# Shaping a nanobody against methylmalonyl-CoA epimerase

The target is methylmalonyl-CoA epimerase from a Euryarchaeota archaeon, an enzyme that interconverts the two stereoisomers of methylmalonyl-CoA.

Target sequence: MIGPAHHVGIAVKRLEDGVVPYRALGFEPASMEDIPSEGVRAAFLLAGGVQIELLESLRPDGVIARFIERRGEGLHHLAFATDDIRTAMTRLQTGGLELVDTEPRRGAHGRLVAFVHPRTAHGVLIELVQESALSRKPATQRD

Starting nanobody: DVQLQASGGGSVQAGGSLRLSCVASQNISFILEVGWYRQVPGSQRERVALILHGLIRYAGSVEGRFTISRDNAKNSIYLQMNNLKPEDSAVYYCRAWNRRDYWGQGTQVTVSS

Predicted complex (target, then binder):
Amino acid sequence: MIGPAHHVGIAVKRLEDGVVPYRALGFEPASMEDIPSEGVRAAFLLAGGVQIELLESLRPDGVIARFIERRGEGLHHLAFATDDIRTAMTRLQTGGLELVDTEPRRGAHGRLVAFVHPRTAHGVLIELVQESALSRKPATQRD
Amino acid sequence: DVQLQASGGGSVQAGGSLRLSCVASQNISFILEVGWYRQVPGSQRERVALILHGLIRYAGSVEGRFTISRDNAKNSIYLQMNNLKPEDSAVYYCRAWNRRDYWGQGTQVTVSS
Repeated sequence: MIGPAHHVGIAVKRLEDGVVPYRALGFEPASMEDIPSEGVRAAFLLAGGVQIELLESLRPDGVIARFIERRGEGLHHLAFATDDIRTAMTRLQTGGLELVDTEPRRGAHGRLVAFVHPRTAHGVLIELVQESALSRKPATQRD
Repeated sequence: DVQLQASGGGSVQAGGSLRLSCVASQNISFILEVGWYRQVPGSQRERVALILHGLIRYAGSVEGRFTISRDNAKNSIYLQMNNLKPEDSAVYYCRAWNRRDYWGQGTQVTVSS
């Protein structure tokens, strides 16, 4: 239902600078892309079983820019995969977690996403991610 | 300790506009969440608008009509309410959260047809 960790989202002012610590750790970005629907440029680093997404705002009034204005660069959110986001949302609400979104929202690449408020998650902004059917891994790929 | 003072409520005819203000007693630039909630007597308090980690969210009933903003230099949170409807009548509360909840005292908005 809720699967493995999907990615860690990290807010940076510029991708070119943001990748430097990760190169020092031995990682290179697998890809970089603009995601206009989310208002960001992203660098995707594949760290074995953990994906790191460095996020730079495309606009001075975008989500990441507003976050950096308040908190500086750093951890923005932690994401978990699910194959049924609506059922996952209902289960989390029943379990006492506060959702930011009452309905799934469309994200990049046909994903469905929903945020869990950090108030009931020890200060961590949690994102649920349902991959689109076209990009979804086979169900037999055990994590 | 943060204290929030809400103001800007009042009476307005349907289609009108109001701007609510919420002034914090201390610097709130590092606060994780700021938002506006509203409550009609006999109902639960409902979330109207939210800024959280740079995300902005609105209740479906107000999207496109209301705009939340904040001004760190003035330690203030705002709600611009346009095209007001009678169903928007409520007591409006500002909220800030950073490990603790801080609520304003509320400001009454009354929209007449």

The target site includes a helix bearing Val63, Arg66, Phe67, Arg70 and Arg71, the strand residues His76, Arg105 and Phe115, and loops containing Glu98 to Asp101, His117 to Arg119, and Leu125. Numbering runs sequentially along each chain and follows no antibody scheme.

All structures and outcomes here come from computation, with nothing measured at the bench. Each variant carries substitutions in the binder and is compared with the template, the best design up to that point.

## CDR2 and the CDR3 edge

The first variant is L52D + G54D. Leu52 rests against target Val100, His117 and Pro118, while Gly54's backbone hydrogen-bonds to target Arg66. Think of this pair as a large downgrade to predicted binding. No reliable pose emerges. Burying a carboxylate where leucine sat is probably costly, though losing the flexible glycine could also matter.

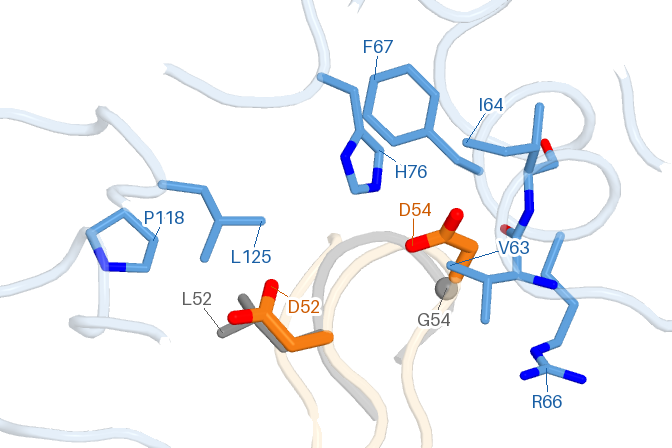
L52D + G54D laid onto the earlier design's pose near target Arg66, Phe67 and Pro118, with old side chains gray, new ones orange and target residues blue. Only one of the repeated predictions is pictured each time, with dashes for its possible hydrogen bonds; the description keeps to bonds found in a majority of the models.

L52F + R95H changes the same leucine along with Arg95, which lies against target Arg119 despite their shared charge. Our calculations indicate that the pair disfavors complex formation. The binder's placement is uncertain, so neither a crowded phenylalanine nor the lost arginine contact can be singled out.

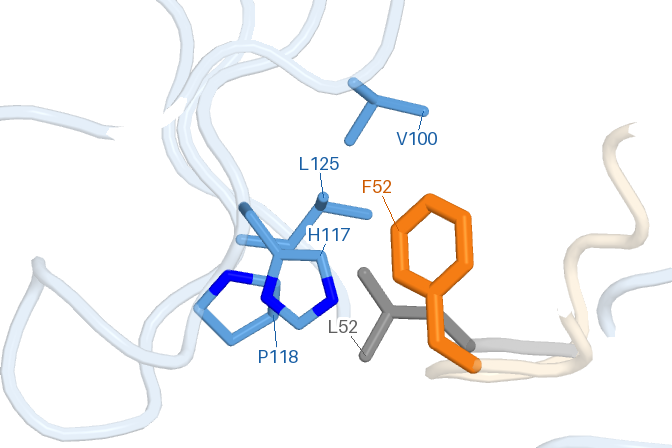
L52F beside target Val100, His117, Pro118 and Leu125.

Next comes H53R + W97Y. His53 touches target Phe67, His76 and Leu125 and hydrogen-bonds with His76, while Trp97 covers target Pro118 and Arg119. The predicted change in binding is a large decrease. Again there is no trustworthy pose. Arginine may suit this positively charged neighborhood poorly, but the smaller ring at 97 is also a suspect.

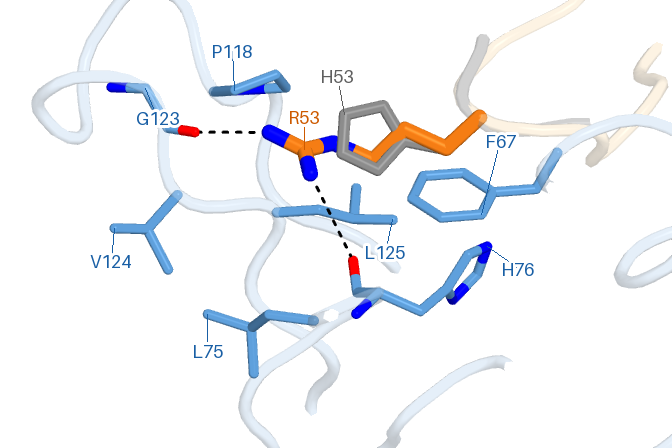
H53R among target Phe67, His76, Pro118 and Leu125.

H53D puts an acid in place of that same histidine. This mutant should bind more avidly than the template, and it becomes the new template. Asp53 keeps the contact with target Phe67 and forms a salt bridge with target Arg71. Binder Arg47 gains a salt bridge to target Glu98, although several contacts with the helix fade. A small, negative side chain plausibly suits the nearby arginines.

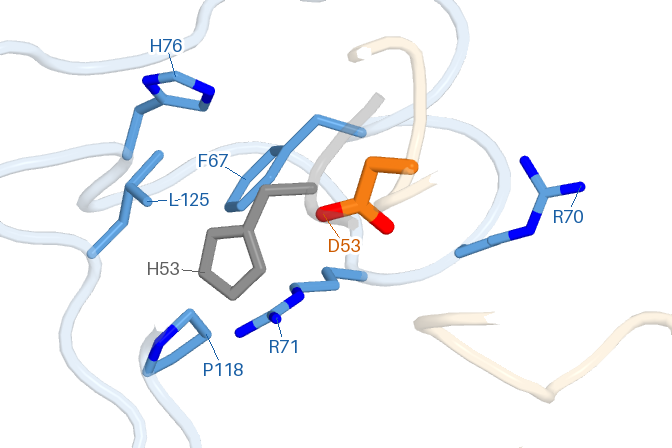
H53D near target Phe67, Arg70, Arg71 and His76.

R57K + W97F makes two conservative substitutions. Arg57 pairs with target Asp101 and leans on target Arg105, and Trp97 now spans target His117, Pro118 and Arg119. In the predictions, this variant badly underperforms the template. With no dependable pose, the contacts offer no explanation.

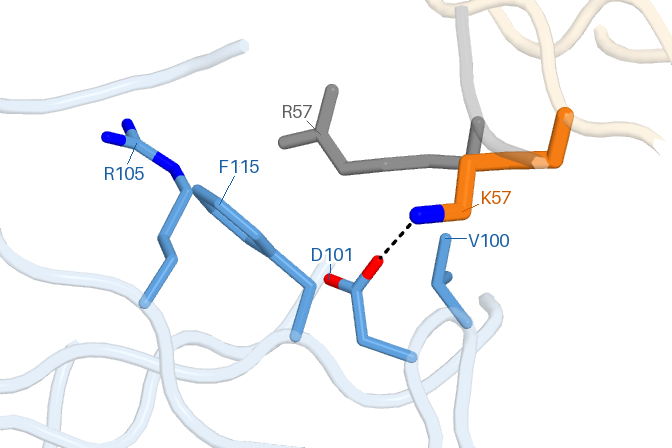
R57K beside target Val100, Asp101, Arg105 and Phe115.

W97F alone changes only the ring lying over target His117 to Arg119. It is expected to bind far less tightly than the template, and it also fails to settle into a credible pose. Phenylalanine may cover too little of the loop. This substitution could account for the previous loss, leaving the effect of R57K unknown.

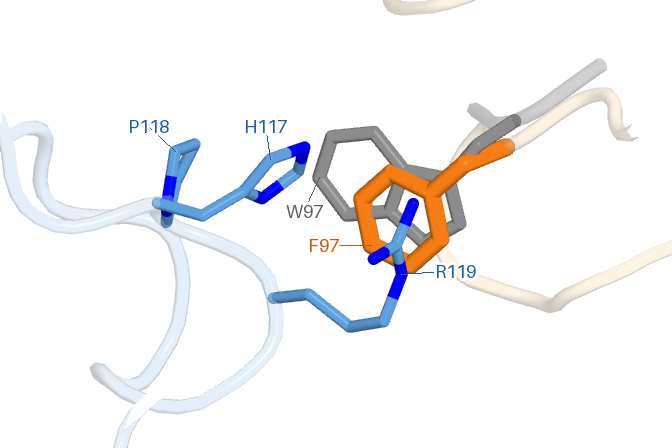
W97F next to target His117, Pro118 and Arg119.

## Around the helix arginines

F30H + L32K alters CDR1. In the template, Phe30 has no lasting target contact, and Leu32 sits against target Arg70 and Arg71. Think of the pair as a predicted upgrade to binding, and both substitutions are carried forward. His30 only grazes those arginines, while Lys32 lies along Arg71 despite the like charge. Binder Glu33, Asp53 and Gly54 gain hydrogen bonds to target His117, His76 and Arg66, respectively. The loops may be seating better, though neither substitution can claim the credit alone.

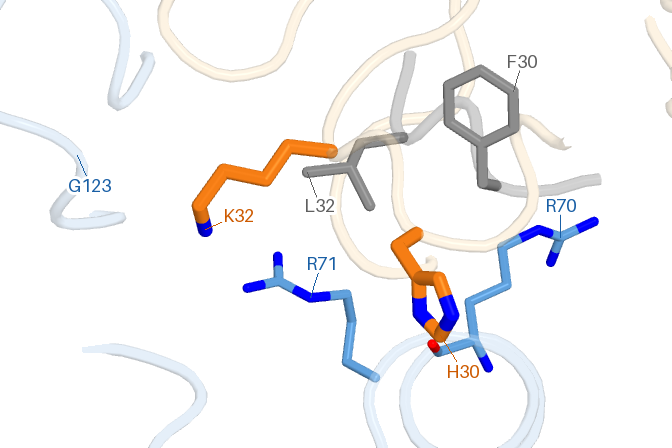
F30H + L32K near target Arg70, Arg71 and Gly123.

N98D changes a CDR3 asparagine that makes no consistent contact with the target. The calculations indicate that it disfavors complex formation. Asp98 finds no partner either, and binder Asp53, Gly54 and Ile56 lose contacts with target His76 and Arg66. The cost appears indirect, perhaps through a shift in how the binder sits.

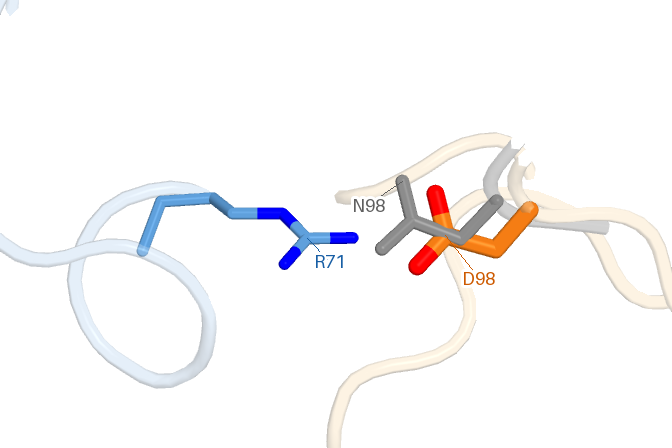
N98D shown with target Arg71.

K32I + D53H replaces the lysine lying on target Arg71 and the aspartate that contacts target Phe67, Arg71, His76 and Leu125. Predicted binding decreases. Ile32 merely brushes target Arg71 and Pro118, and His53 fills its old niche without the salt bridge. That agrees with the earlier preference for aspartate, but either change may contribute.

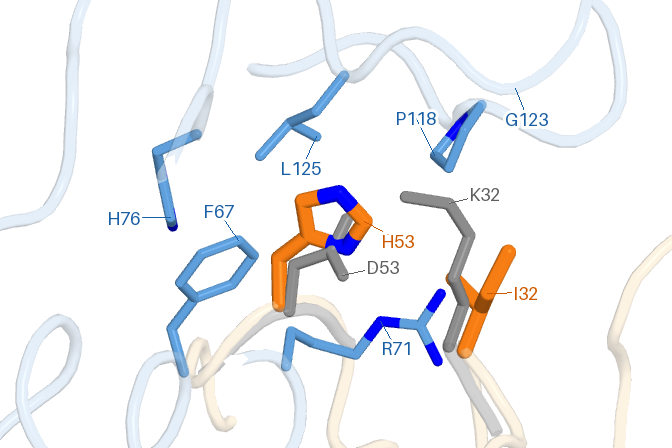
K32I + D53H among target Phe67, Arg71, His76 and Pro118.

I31M + N98D changes two residues that both lack a stable target contact. The mutant should bind more avidly than the template, and it takes over that role. Met31's backbone hydrogen-bonds to target Arg70, Asp98 forms a salt bridge with target Arg71, and Lys32 now reaches target Pro118. Since N98D alone loses ground on the same template, Met31 makes the difference, perhaps by arranging the loops so the acid can pair. I31M by itself is untested.

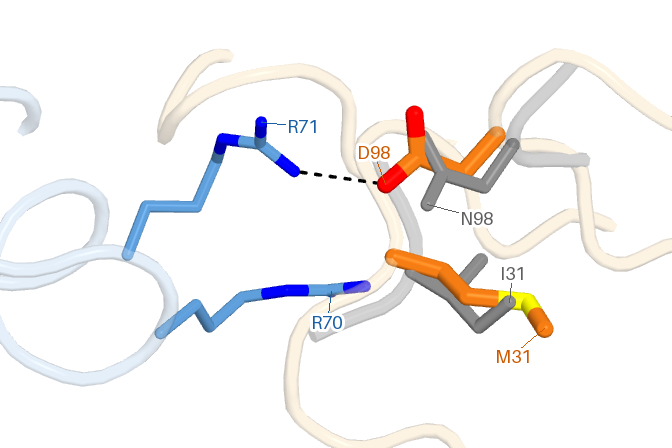
I31M + N98D beside target Arg70 and Arg71.

K32V + G54Q replaces Lys32, which rests on target Arg71 and Pro118, and Gly54, whose backbone bonds to target Arg66. Its computed standing is far below the template's. Val32 touches target Arg70 instead, Gln54 meets target Val63, and binder residues 29 to 31 lose their backbone hydrogen bonds to the helix. Either substitution could be displacing CDR1.

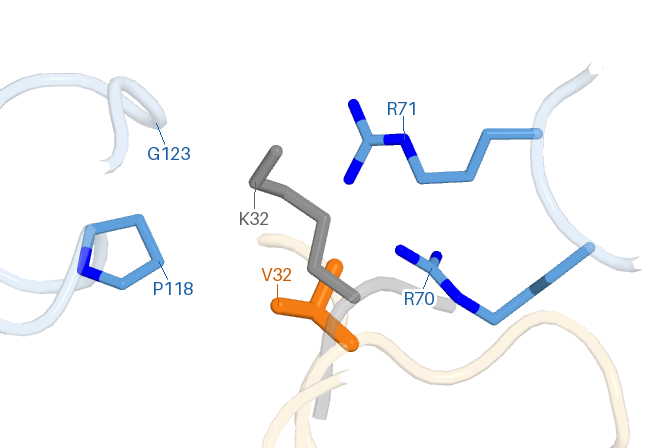
K32V near target Arg70, Arg71 and Pro118.

## Across the three binding loops

W97Y swaps the tryptophan on target His117, Pro118 and Arg119 for tyrosine. The variant is modelled to bind less tightly than the template. Tyr97 touches the same residues, but binder Glu33 loses its salt bridge to target Arg119, and binder Ser29 its bond to target Arg70. New salt bridges, from binder Arg95 to target Glu98 and binder Asp101 to target Arg119, do not compensate. As with phenylalanine, a single ring seems a poor stand-in for the broad indole.

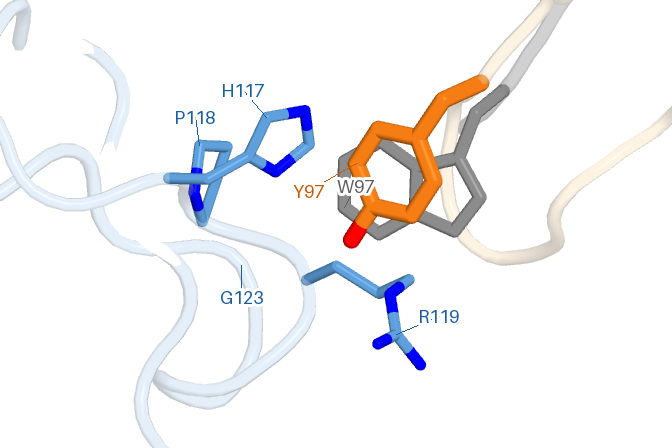
W97Y against target His117, Pro118 and Arg119.

K32N + I56Q puts amides in place of Lys32, on target Arg71 and Pro118, and Ile56, on target Arg66. Think of it as a large predicted downgrade. Asn32 hydrogen-bonds to Arg71, but Gln56 makes no regular contact, and binder Asp53 slips off target Leu125. The new bond probably cannot repay the lost packing.

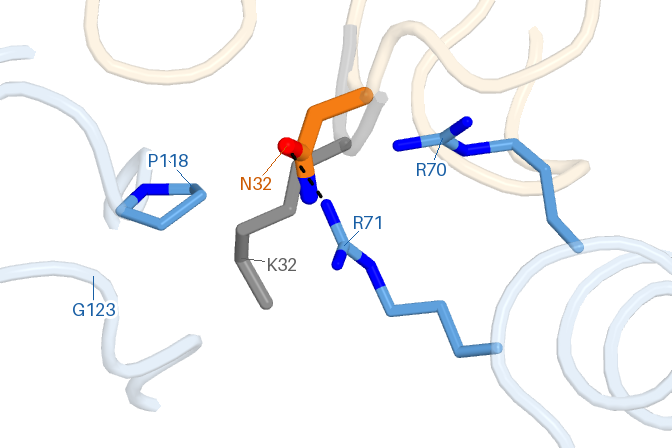
K32N near target Arg70, Arg71 and Pro118.

K32F alone exchanges the lysine on target Arg71 and Pro118 for an aromatic ring. The calculations indicate that it strongly disfavors complex formation. Phe32 still touches Arg71 but misses Pro118. Binder Asp53 leaves target His76 and Leu125 to pair with Arg71, and binder Leu52 loses target Val100. Lysine's long, flexible chain may fit here in a way that keeps CDR2 seated.

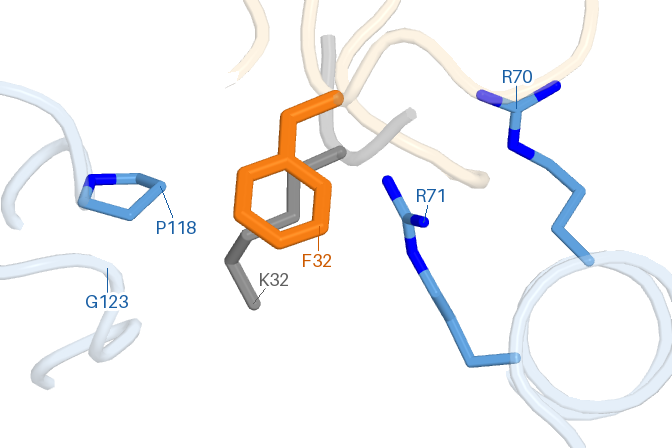
K32F beside target Arg70, Arg71 and Pro118.

R57D reverses the charge of the residue that pairs with target Asp101 and leans on target Arg105. The predicted change in binding is a steep decrease. Asp57 touches target Val100 and sits close to Asp101, so repulsion likely replaces the salt bridge.

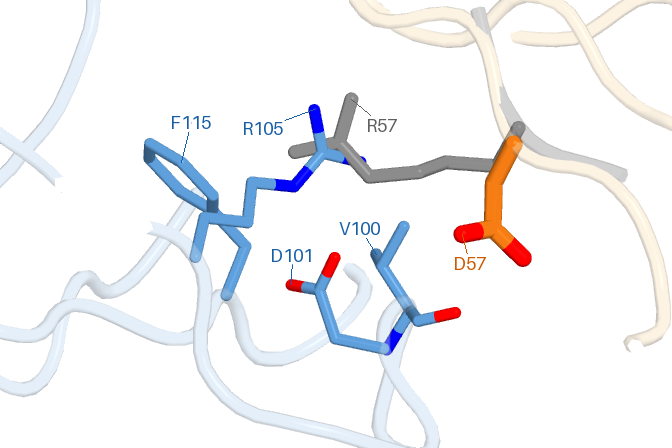
R57D among target Val100, Asp101, Arg105 and Phe115.

M31G + K32L removes the side chain of Met31, whose backbone bonds to target Arg70, and returns Lys32, on target Arg71 and Pro118, to leucine. This mutant should bind far less avidly than the template. Gly31 loses the bond and hardly reaches Arg71, while Leu32 keeps only the Arg71 contact. CDR2 shifts as it does with K32F, which points toward the missing lysine, although glycine may also loosen CDR1.

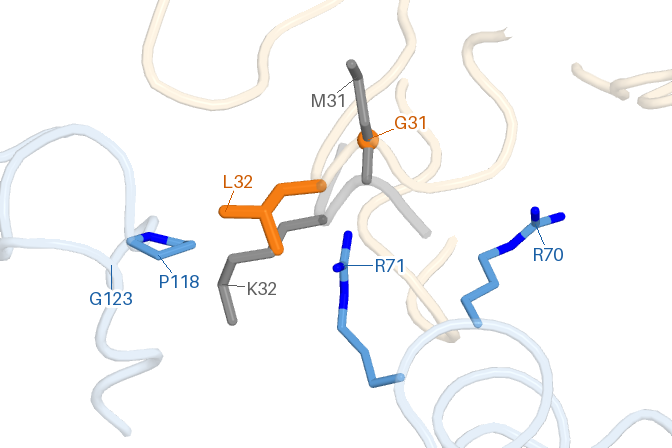
M31G + K32L near target Arg70, Arg71 and Pro118.

## The interface as a whole

The best design overall carries F30H + I31M + L32K + H53D + N98D. It is predicted to bind far better than the starting nanobody, and its interface is modelled with confidence.

Final sequence: DVQLQASGGGSVQAGGSLRLSCVASQNISHMKEVGWYRQVPGSQRERVALILDGLIRYAGSVEGRFTISRDNAKNSIYLQMNNLKPEDSAVYYCRAWDRRDYWGQGTQVTVSS

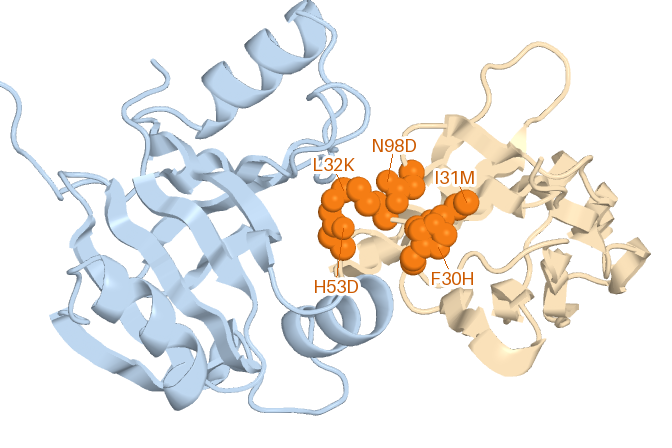
The whole final complex, with the target pale blue, the binder pale orange and side chains that differ from the start as orange spheres.

Along the target helix, the predictions favor backbone hydrogen bonds from binder residues 29 to 31 to target Arg70 and Arg71, with a long lysine at binder position 32 reaching target Pro118. Aspartate is preferred at binder position 53, beside target Phe67, His76 and Leu125. It also suits position 98, facing target Arg71, but only alongside Met31.

On the target's other loops, the predictions favor the broad ring of binder Trp97 over His117 to Arg119, and a positive charge from binder Arg57 opposite Asp101. Binder Glu33 and Arg47 add salt bridges to target Arg119 and Glu98, and binder Leu55 covers target Val63, Phe115 and Leu125, though none of these is varied. Binder Leu52, Gly54, Ile56 and Arg95 are worth keeping, with the caveat that they change only in pairs.

The predictions argue against smaller rings at binder position 97, an acid at 57, and replacing Lys32, as every variant that does so fares worse. Charge alone is a poor guide on this arginine-rich site, where an added acid appears to help only when the surrounding loops hold it in place.